Fitting an antibody to a Sneathia toxin domain

An aspartate juts from a loop of the polymorphic toxin type 50 domain-containing protein from Sneathia, its negative charge sitting beside a phenylalanine and a threonine. Nearby, strands present a largely hydrophobic patch. This is the site our antibody Fv faces.

Target sequence, possibly one domain of the protein: MKYNDSKKYVDLKTKAKTTVHSGKQGKHILGHNNYQGGSYVFDTVDIQDLVNKYAENEELKFKPDGNWNKVEIIEIDEYIGMYINKNKIEIYETKRFSIHYSKIGIHIVPRKEN

Starting antibody: VH: EVQLEQSGAELMKPGASVKISCKATGYTFTKSYMEWIKQRPGHSLEWIGEIRPRTGKGYYNEKVKGKVTFTADASSNTAYMQLSSLTSEDSAVYYCARKYGVLGYWGQGTTLTVSS VL: DIELTQSPATLSVTPGDSVSLSCRASQSVYYDLHWYQQKSHESPRLLIKYIPLRASGIPSRFSGSGSGTDFTLSINSVETEDFGVYFCQQHLKNTATFGGGTKLDIK

The two are predicted to dock like this:
């Protein structure tokens, strides 16, 4: 009885693919075909390892279409990539990234420092 | 503080092999790549390639295919570069450099002289 | 392979002069362009990373600019300790390339 509403969200969450999606992640990998000049993750960073370690830090709820309503931002104790503002006014190394979930996989995006 | 200490100068004859070491301190060895760079007198810096200590895999400039082999020993935090079938063209200073985004830390260099 | 062409090959200047060193890439490297200084008998030292960012401890007289394919290292008021060779570098696609270098000599 009290599990019906939570079962809907938990089922969608547990069905989320936890493997890094190479095409989506490629938008944030320097030199990838999908990269067009924004923020990117350093090639020395094991992105799947970061996802495996930090993807369970918050309870996440997906809509039926597989999108989520809020960005999970993680900060770790080492730089993971470059933050590049669209206007190119800000460019710096960052320890912060967001995790993006979908039914076809996960990718991370470097985020602005506080 | 990050430090890279390379093995000492080598004087070798043509046809021999040599192994240059690079001992790393001050960071987690398996979380960075180690790059190797060649510099002949009067020439620019030439990228030889890199060793990825976590996997032990080396990646090489096409121009050195078959000449160079990279290894790494995680228990001693040491990377190695072996050069085979030495010629006078191999006479140079060889640097190791830690790659994490950029080449922020460099070894002191190892001078290799190949002379008949 | 991405080629980096540096110019001029040599600059002869007097301390106090301001100079600009050019690096041109054969294709866009976005912001993946870095500068190194090498003094006589020393290892290269990182000066500038990701175009405009000075590495730790680098004096403010050094600045980097440019984007895409055209990049400049500027040294405002050269000091005697600045003489040496300057290299630009990129590693887009995990294959590093250095420019041919610009030698900064005392006049």
């Amino acid at each position: 009885m009290k599990y019906n509403d939570s079962k809907k969200y938990v089922d969608l969450k547990t069905k989320a693919k936890t493997t890094v999606h190479s095409g989506k992640q490629g938008k944030h990998i320097l030199g990838h075909n999908n990269y067009q000049g924004g923020s990117y993750v350093f090639d020395t960073v094991d992105i799947q390892d970061l996802v495996n370690k930090y993807a369970e830090n918050e309870e996440l709820k997906f809509k039926p279409d597989g999108n989520w309503n809020k960005v999970e931002i993680i900060e770790i104790d080492e730089y993971i990539g470059m933050y590049i503002n669209k206007n190119k006014i800000e460019i710096y190394e960052t320890k912060r990234f967001s995790i993006h979930y979908s039914k076809i996989g996960i990718h991370i995006v470097p985020r602005k420092e506080n | 503080e990050v430090q890279l200490e390379q093995s000492g100068a080598e004087l070798m004859k043509p046809g021999a092999s040599v192994k240059i070491s690079c001992k790393a301190t001050g960071y987690t060895f398996t979380k960075s790549y180690m790059e190797w760079i060649k510099q002949r007198p009067g020439h620019s810096l030439e990228w030889i390639g890199e060793i990825r200590p976590r996997t032990g895999k080396g990646y090489y400039n096409e121009k050195v295919k078959g000449k160079v082999t990279f290894t790494a020993d995680a228990s001693s935090n040491t990377a190695y570069m072996q050069l085979s079938s030495l010629t006078s063209e191999d006479s140079a200073v060889y640097y190791c450099a830690r790659k994490y985004g950029v080449l922020g830390y460099w070894g002191q260099g190892t001078t290799l002289t190949v002379s008949s | 392979d991405i080629e980096l062409t540096q110019s001029p090959a040599t600059l002869s200047v007097t301390p106090g002069d301001s100079v600009s060193l050019s690096c041109r890439a054969s294709q866009s490297v976005y912001y993946d362009l870095h500068w190194y200084q090498q003094k006589s008998h020393e290892s290269p030292r990182l000066l500038i990373k990701y175009i405009p960012l000075r590495a730790s401890g680098i004096p403010s007289r050094f600045s980097g600019s440019g984007s895409g394919t055209d990049f400049t290292l500027s040294i405002n008021s050269v000091e005697t300790e600045d003489f040496g060779v300057y290299f630009c570098q990129q590693h887009l696609k995990n294959t590093a390339t250095f420019g041919g270098g610009t030698k900064l000599d005392i006049k």

All structures and outcomes here are computed, with each effect judged by comparing predicted interfaces, and nothing is measured. Numbering runs sequentially along each chain. Antibody residues carry HC or LC for heavy or light chain, and unprefixed residues belong to the target. Each round modifies the running best and is compared with it.

Round 1 combines LC Y30S and LC D32L, and the pair comes out far behind in the prediction. In the starting design, LC Y30 lies against Y35, Q36 and G37, while LC D32 meets L30. The variant has no reliable docked position, so its contacts cannot be read and neither substitution can be blamed alone.

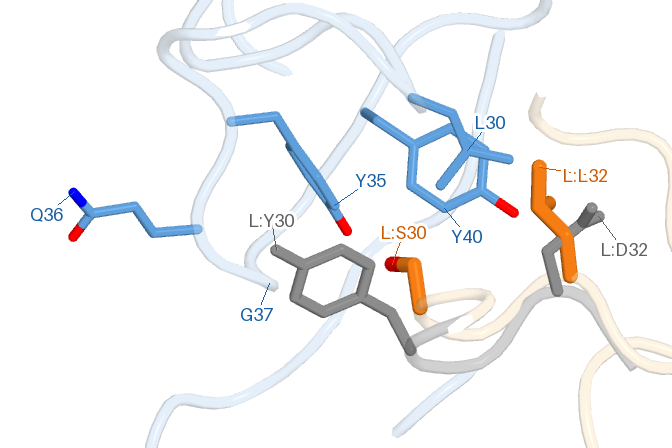
LC Y30S and LC D32L, laid onto the earlier pose near L30, Y35, Q36 and G37, with old side chains gray, new ones orange and target residues blue. Only one of the repeated predictions is pictured each time, with dashes for its possible hydrogen bonds; the text follows the consensus of the predictions, so the two can differ.

Round 2 pairs HC T55S with LC L92V, and predicted binding is improved. HC position 55 has no lasting target contact either way. The smaller LC V92 keeps the leucine's contact with L30 but gives up G31, and LC Y30 loses Q36. These losses do not explain the gain, but both substitutions enter the running best.

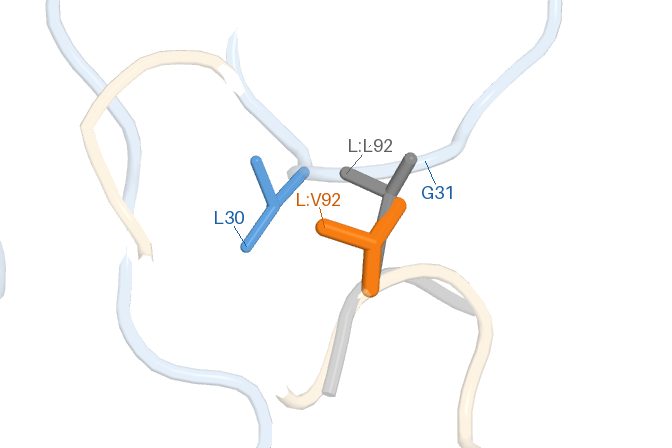
LC L92V beside L30 and G31.

With HC S32A in round 3, predicted binding is unchanged. Serine and alanine both just graze T44, suggesting that the hydroxyl does little here. LC P52 picks up a contact with I91, but the running best stays as it is.

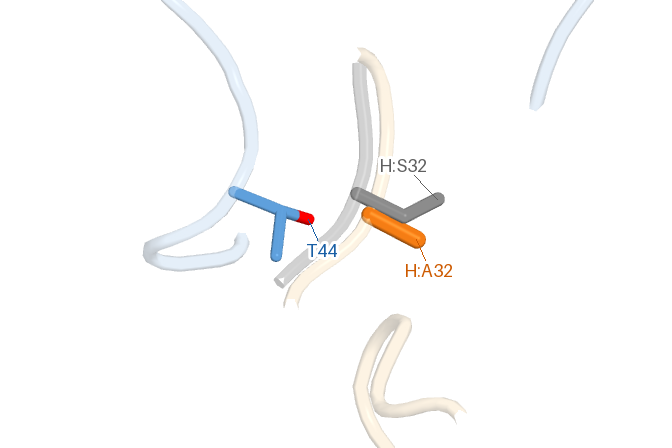
HC S32A beside T44.

Round 4 tries LC L53N, which ranks far lower. The leucine only skims M82, I91, Y92 and E93, whereas asparagine hydrogen-bonds to the backbone of I91, and LC P52 again gains contact with I91. The contacts do not account for the drop. Leucine stays.

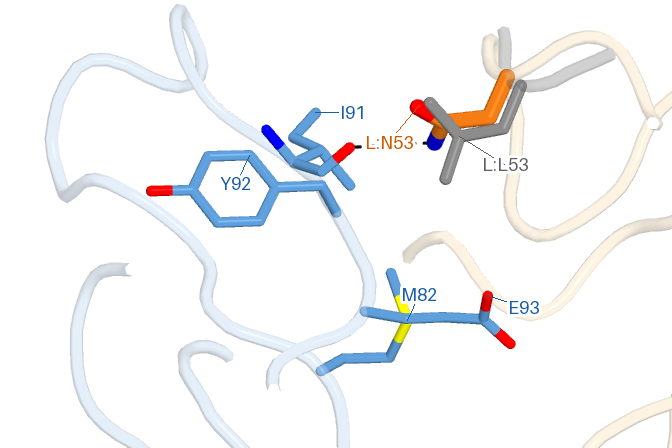
LC L53N near M82, I91, Y92 and E93.

In round 5, HC Y33H is predicted to stabilize the complex. Both rings rest against D43 and T44, though histidine lacks the tyrosine's hydrogen bond to the D43 backbone. LC P52 also gains contact with I91. A compact polar ring may suit the acidic loop, but the cause is uncertain. Histidine joins the running best.

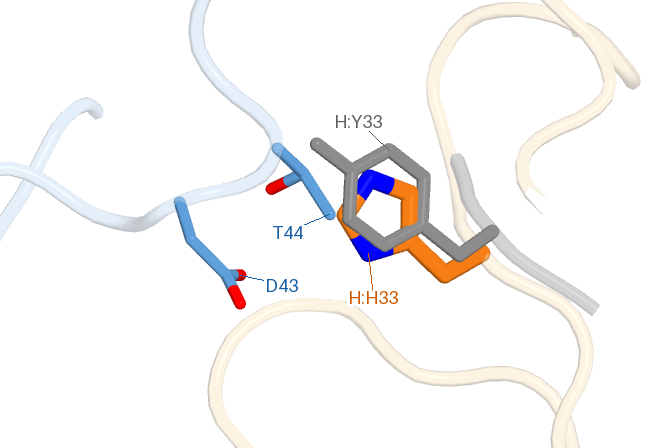
HC Y33H beside D43 and T44.

HC Y100Q, in round 6, is predicted to diminish binding. The tyrosine in HC CDR3 leans on F42 and T44 and hydrogen-bonds to the backbone of Y79, while glutamine merely brushes T44 and Y79. A flexible amide probably cannot replace a broad ring that also positions a hydroxyl, so tyrosine remains.

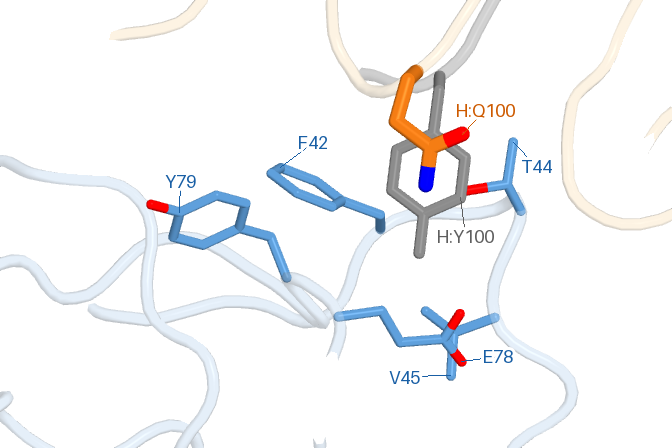
HC Y100Q among F42, T44 and Y79.

Round 7 brings LC Y30V and LC Y50F, which together rank lower and are dropped. LC V30 touches L30 and Y35 where the tyrosine covered Y35 and G37. LC F50 retains the contacts with F42, M82 and E93, while LC P52 loses I91. Either the lost ring or the lost hydroxyl could matter.

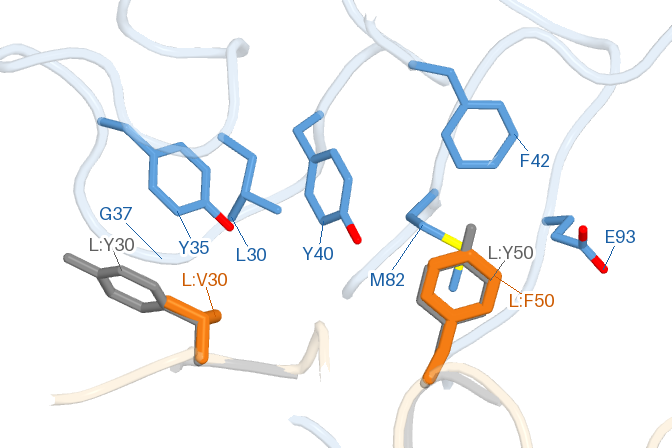
LC Y30V and LC Y50F with L30, Y35, G37, F42, M82 and E93.

Round 8 introduces HC K99R and LC I51T, and the design comes out ahead in the prediction. Arginine preserves the lysine's salt bridge to D43, and LC position 51 has no sustained target contact before or after. Arginine's flat, charged tip may fit the carboxylate better, though the substitutions are not tested separately. Both are carried forward.

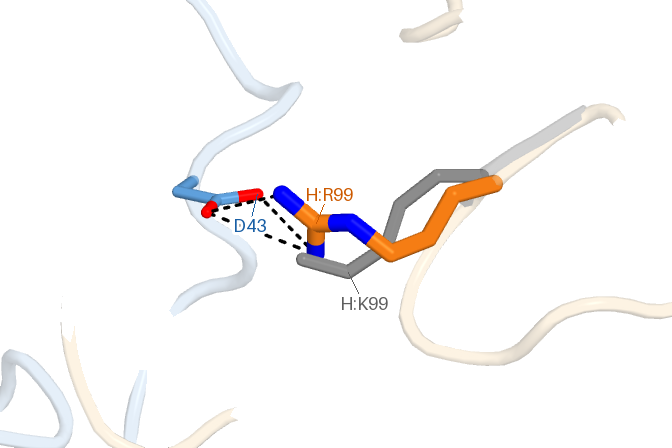
HC K99R facing D43.

Round 9 combines the reversal HC H33Y with LC Y31F, and ranks about level. HC H33 by now hydrogen-bonds to D43; tyrosine bonds to its backbone instead and still covers D43 and T44. LC F31 keeps I84 and I91 but loses K88, and HC R54 loses a hydrogen bond to the T44 backbone. Both swaps may be tolerated, or their effects may cancel. Neither is kept.

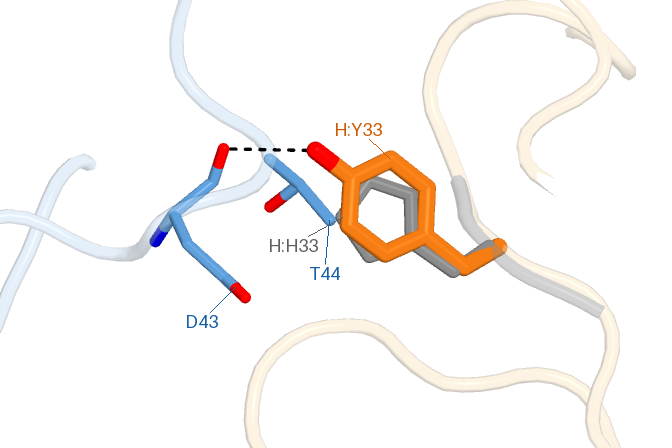
HC H33Y next to D43 and T44.

In round 10, LC D32M is predicted to destabilize the complex severely. Methionine keeps the aspartate's contact with L30 and reaches Y40, but LC Y31 loses I84 and LC K49 no longer nestles against E93. A larger, greasy side chain here may unsettle its neighbors, which would also fit round 1. Aspartate stays.

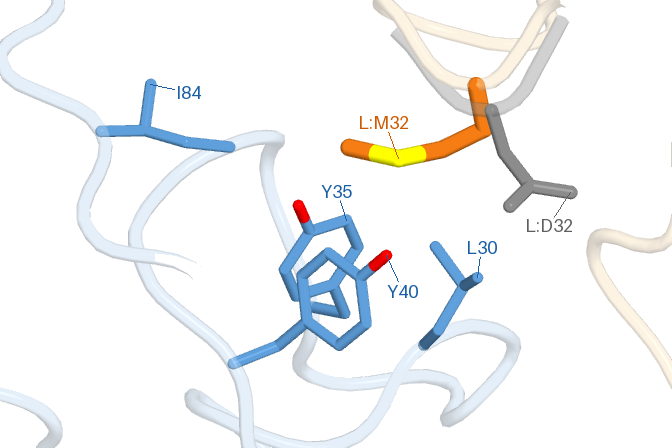
LC D32M near L30, Y35, Y40 and I84.

Round 11 tests HC R54T with LC P52W, and predicted binding is reduced. Threonine loses the arginine's hydrogen bond to the T44 backbone and finds no steady replacement. Tryptophan, for all its bulk, contacts only I91, as proline does. Lost reach or a reshaped LC loop could be responsible, and the pair is set aside.

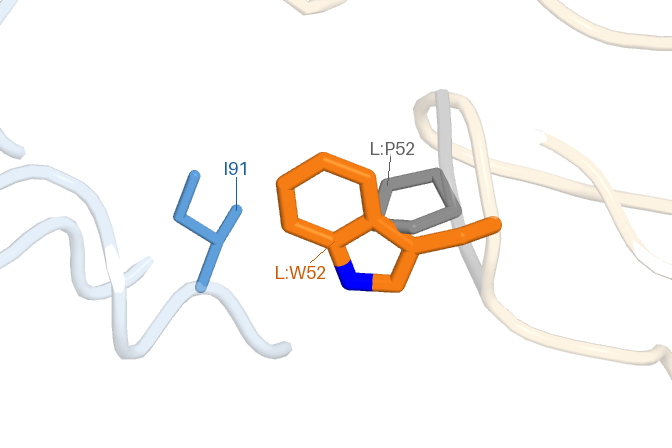
LC P52W against I91.

Round 12 returns to LC L53N, and this time predicted binding is essentially unchanged. Asparagine again trades glancing contacts for a hydrogen bond to the I91 backbone, while LC K93 loses G31. The contrast with round 4 suggests that the surrounding sequence matters, or that the prediction varies. Leucine is retained.

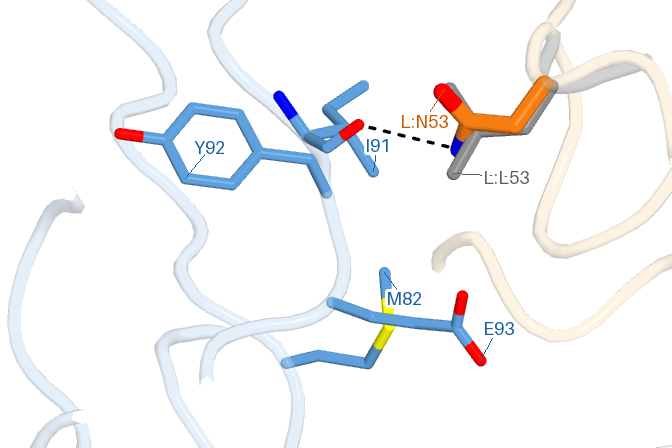
LC L53N alongside M82, I91, Y92 and E93.

LC Y30D, in round 13, comes out far behind in the prediction. Aspartate forms a hydrogen bond to Y35 and a salt bridge to K86, but gives up the ring's fit against Y35 and G37. Exposed polar pairs compete with water and apparently cannot repay that loss. Tyrosine stays, in keeping with the serine and valine variants.

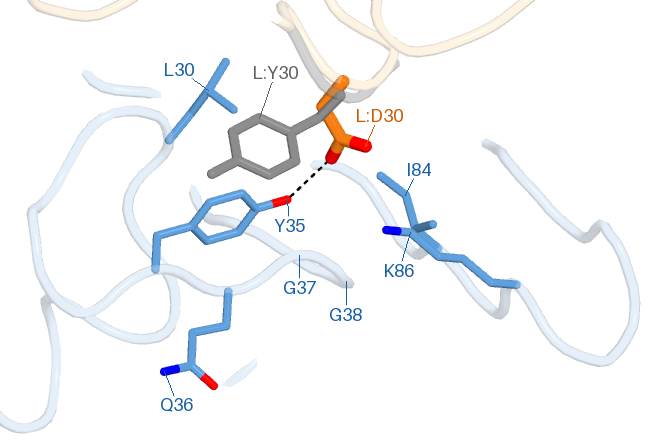
LC Y30D near Y35, G37 and K86.

Round 14 makes HC R99Y, which ranks about the same. Tyrosine replaces the salt bridge with a hydrogen bond to D43 and lies against D43 and T44. HC R52 loses its own salt bridge to D43, but the like-charged HC E50 also no longer sits close to it. These changes may balance out. The running best keeps arginine.

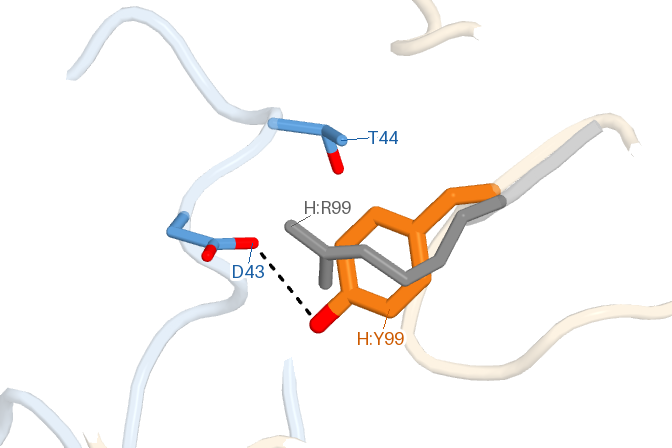
HC R99Y beside D43 and T44.

In round 15, HC S32D plus HC Y100R is predicted to diminish binding sharply. The antibody docks differently: HC D32 skims Y79 and K95 instead of T44, and HC R100 only grazes Y79, without the tyrosine's hydrogen bond or its hold on F42 and T44. Losing the ring plausibly contributes, though the new acid may too. Both are discarded.

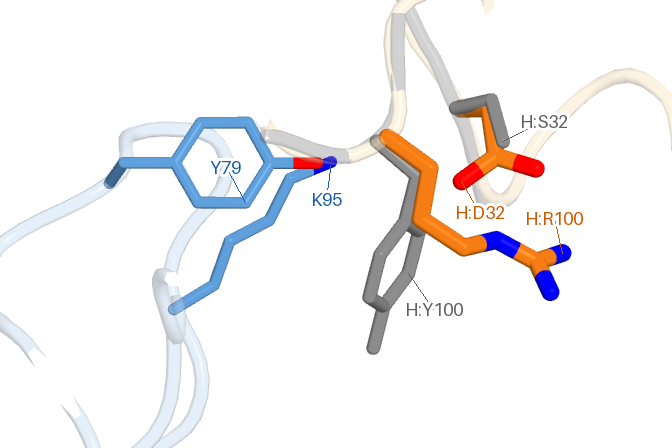
HC Y100R and HC S32D near Y79 and K95, with the old binder laid onto the new pose.

Round 16 couples HC R54D with HC Y100K, and the variant ranks lower. HC D54 loses the bond to the T44 backbone. HC K100 gains a salt bridge to E78 but surrenders the tyrosine's contacts with F42, T44 and Y79. The new charge pair seems insufficient to cover the combined losses, and neither substitution is adopted.

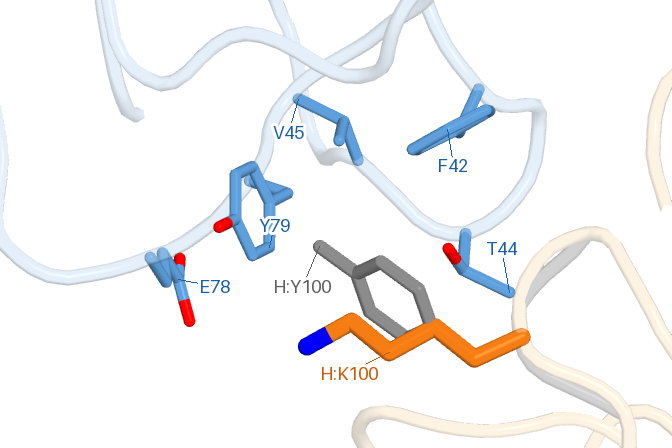
HC Y100K among F42, T44, E78 and Y79.

With HC R99V in round 17, predicted binding is reduced. Valine loses the salt bridge to D43 and scarcely reaches T44, while LC K49 loses its snug contact with E93. Lysine, arginine and tyrosine can all offer D43 a polar partner, which a short hydrocarbon cannot. Arginine remains.

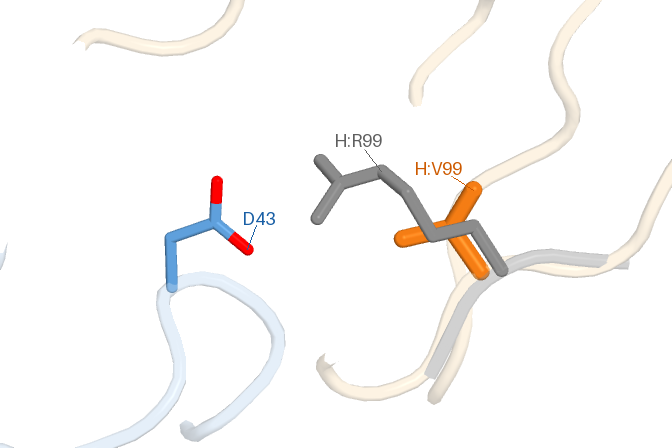
HC R99V opposite D43.

Round 18 joins LC Y50W and LC V92Y, and the result ranks far lower. Tryptophan keeps F42, M82 and E93, adds Y40 and hydrogen-bonds to E93. LC Y92 extends from L30 to G31 and Y35, and LC Y30 regains Q36. The extra contacts do not explain the fall, though crowding is possible. Neither substitution is kept.

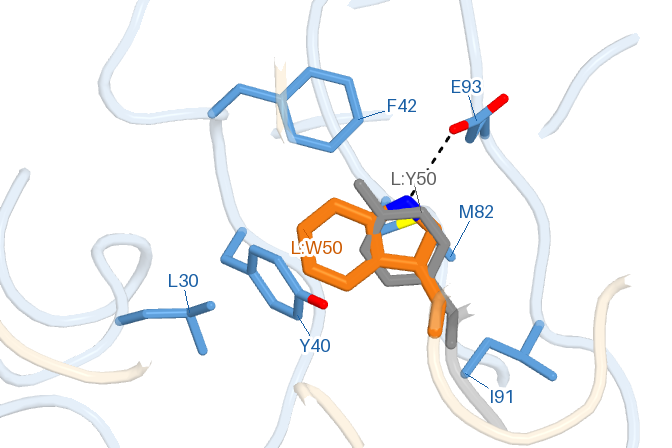
LC Y50W among Y40, F42, M82 and E93.

The best design overall is the one from round 8, carrying HC Y33H, T55S and K99R with LC I51T and L92V. It ranks far higher than the start, and its predicted interface is confident.

Final antibody: VH: EVQLEQSGAELMKPGASVKISCKATGYTFTKSHMEWIKQRPGHSLEWIGEIRPRSGKGYYNEKVKGKVTFTADASSNTAYMQLSSLTSEDSAVYYCARRYGVLGYWGQGTTLTVSS VL: DIELTQSPATLSVTPGDSVSLSCRASQSVYYDLHWYQQKSHESPRLLIKYTPLRASGIPSRFSGSGSGTDFTLSINSVETEDFGVYFCQQHVKNTATFGGGTKLDIK

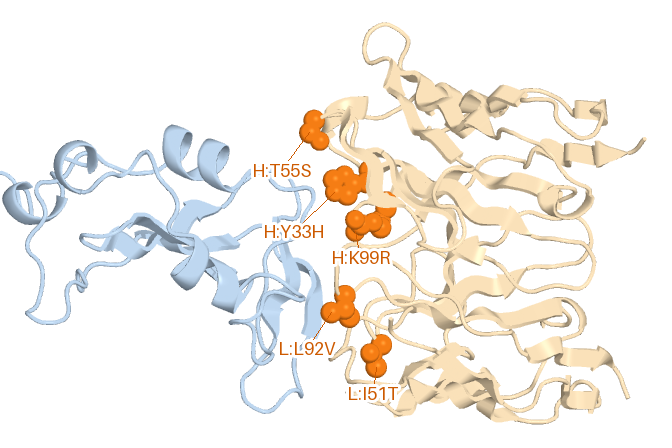
The final complex, with the target pale blue, the antibody pale orange and side chains that differ from the start as orange spheres.

The predictions favor surrounding D43 with polar partners. HC position 99 needs a side chain that can reach and bond to it, with arginine and tyrosine faring alike and valine worse. HC H33 and HC R52 complete that group, while HC R54 bonds to the T44 backbone and HC K31 pairs with E78.

Around this center, the predictions favor tyrosine at HC 100 for F42, T44 and the Y79 backbone, and at LC 30 for Y35 and G37. The best design also places LC Y31 on I84 and I91, LC Y50 on F42, M82 and E93, and LC K49 opposite the charge of E93. Beside L30, the modest LC D32 and LC V92 are preferred. The changes to avoid are trading the HC 100 or LC 30 rings for small or charged side chains, putting a larger hydrophobic residue at LC 32, and enlarging LC 50 and 92 together. At this site, extra contacts alone are a poor guide to predicted binding.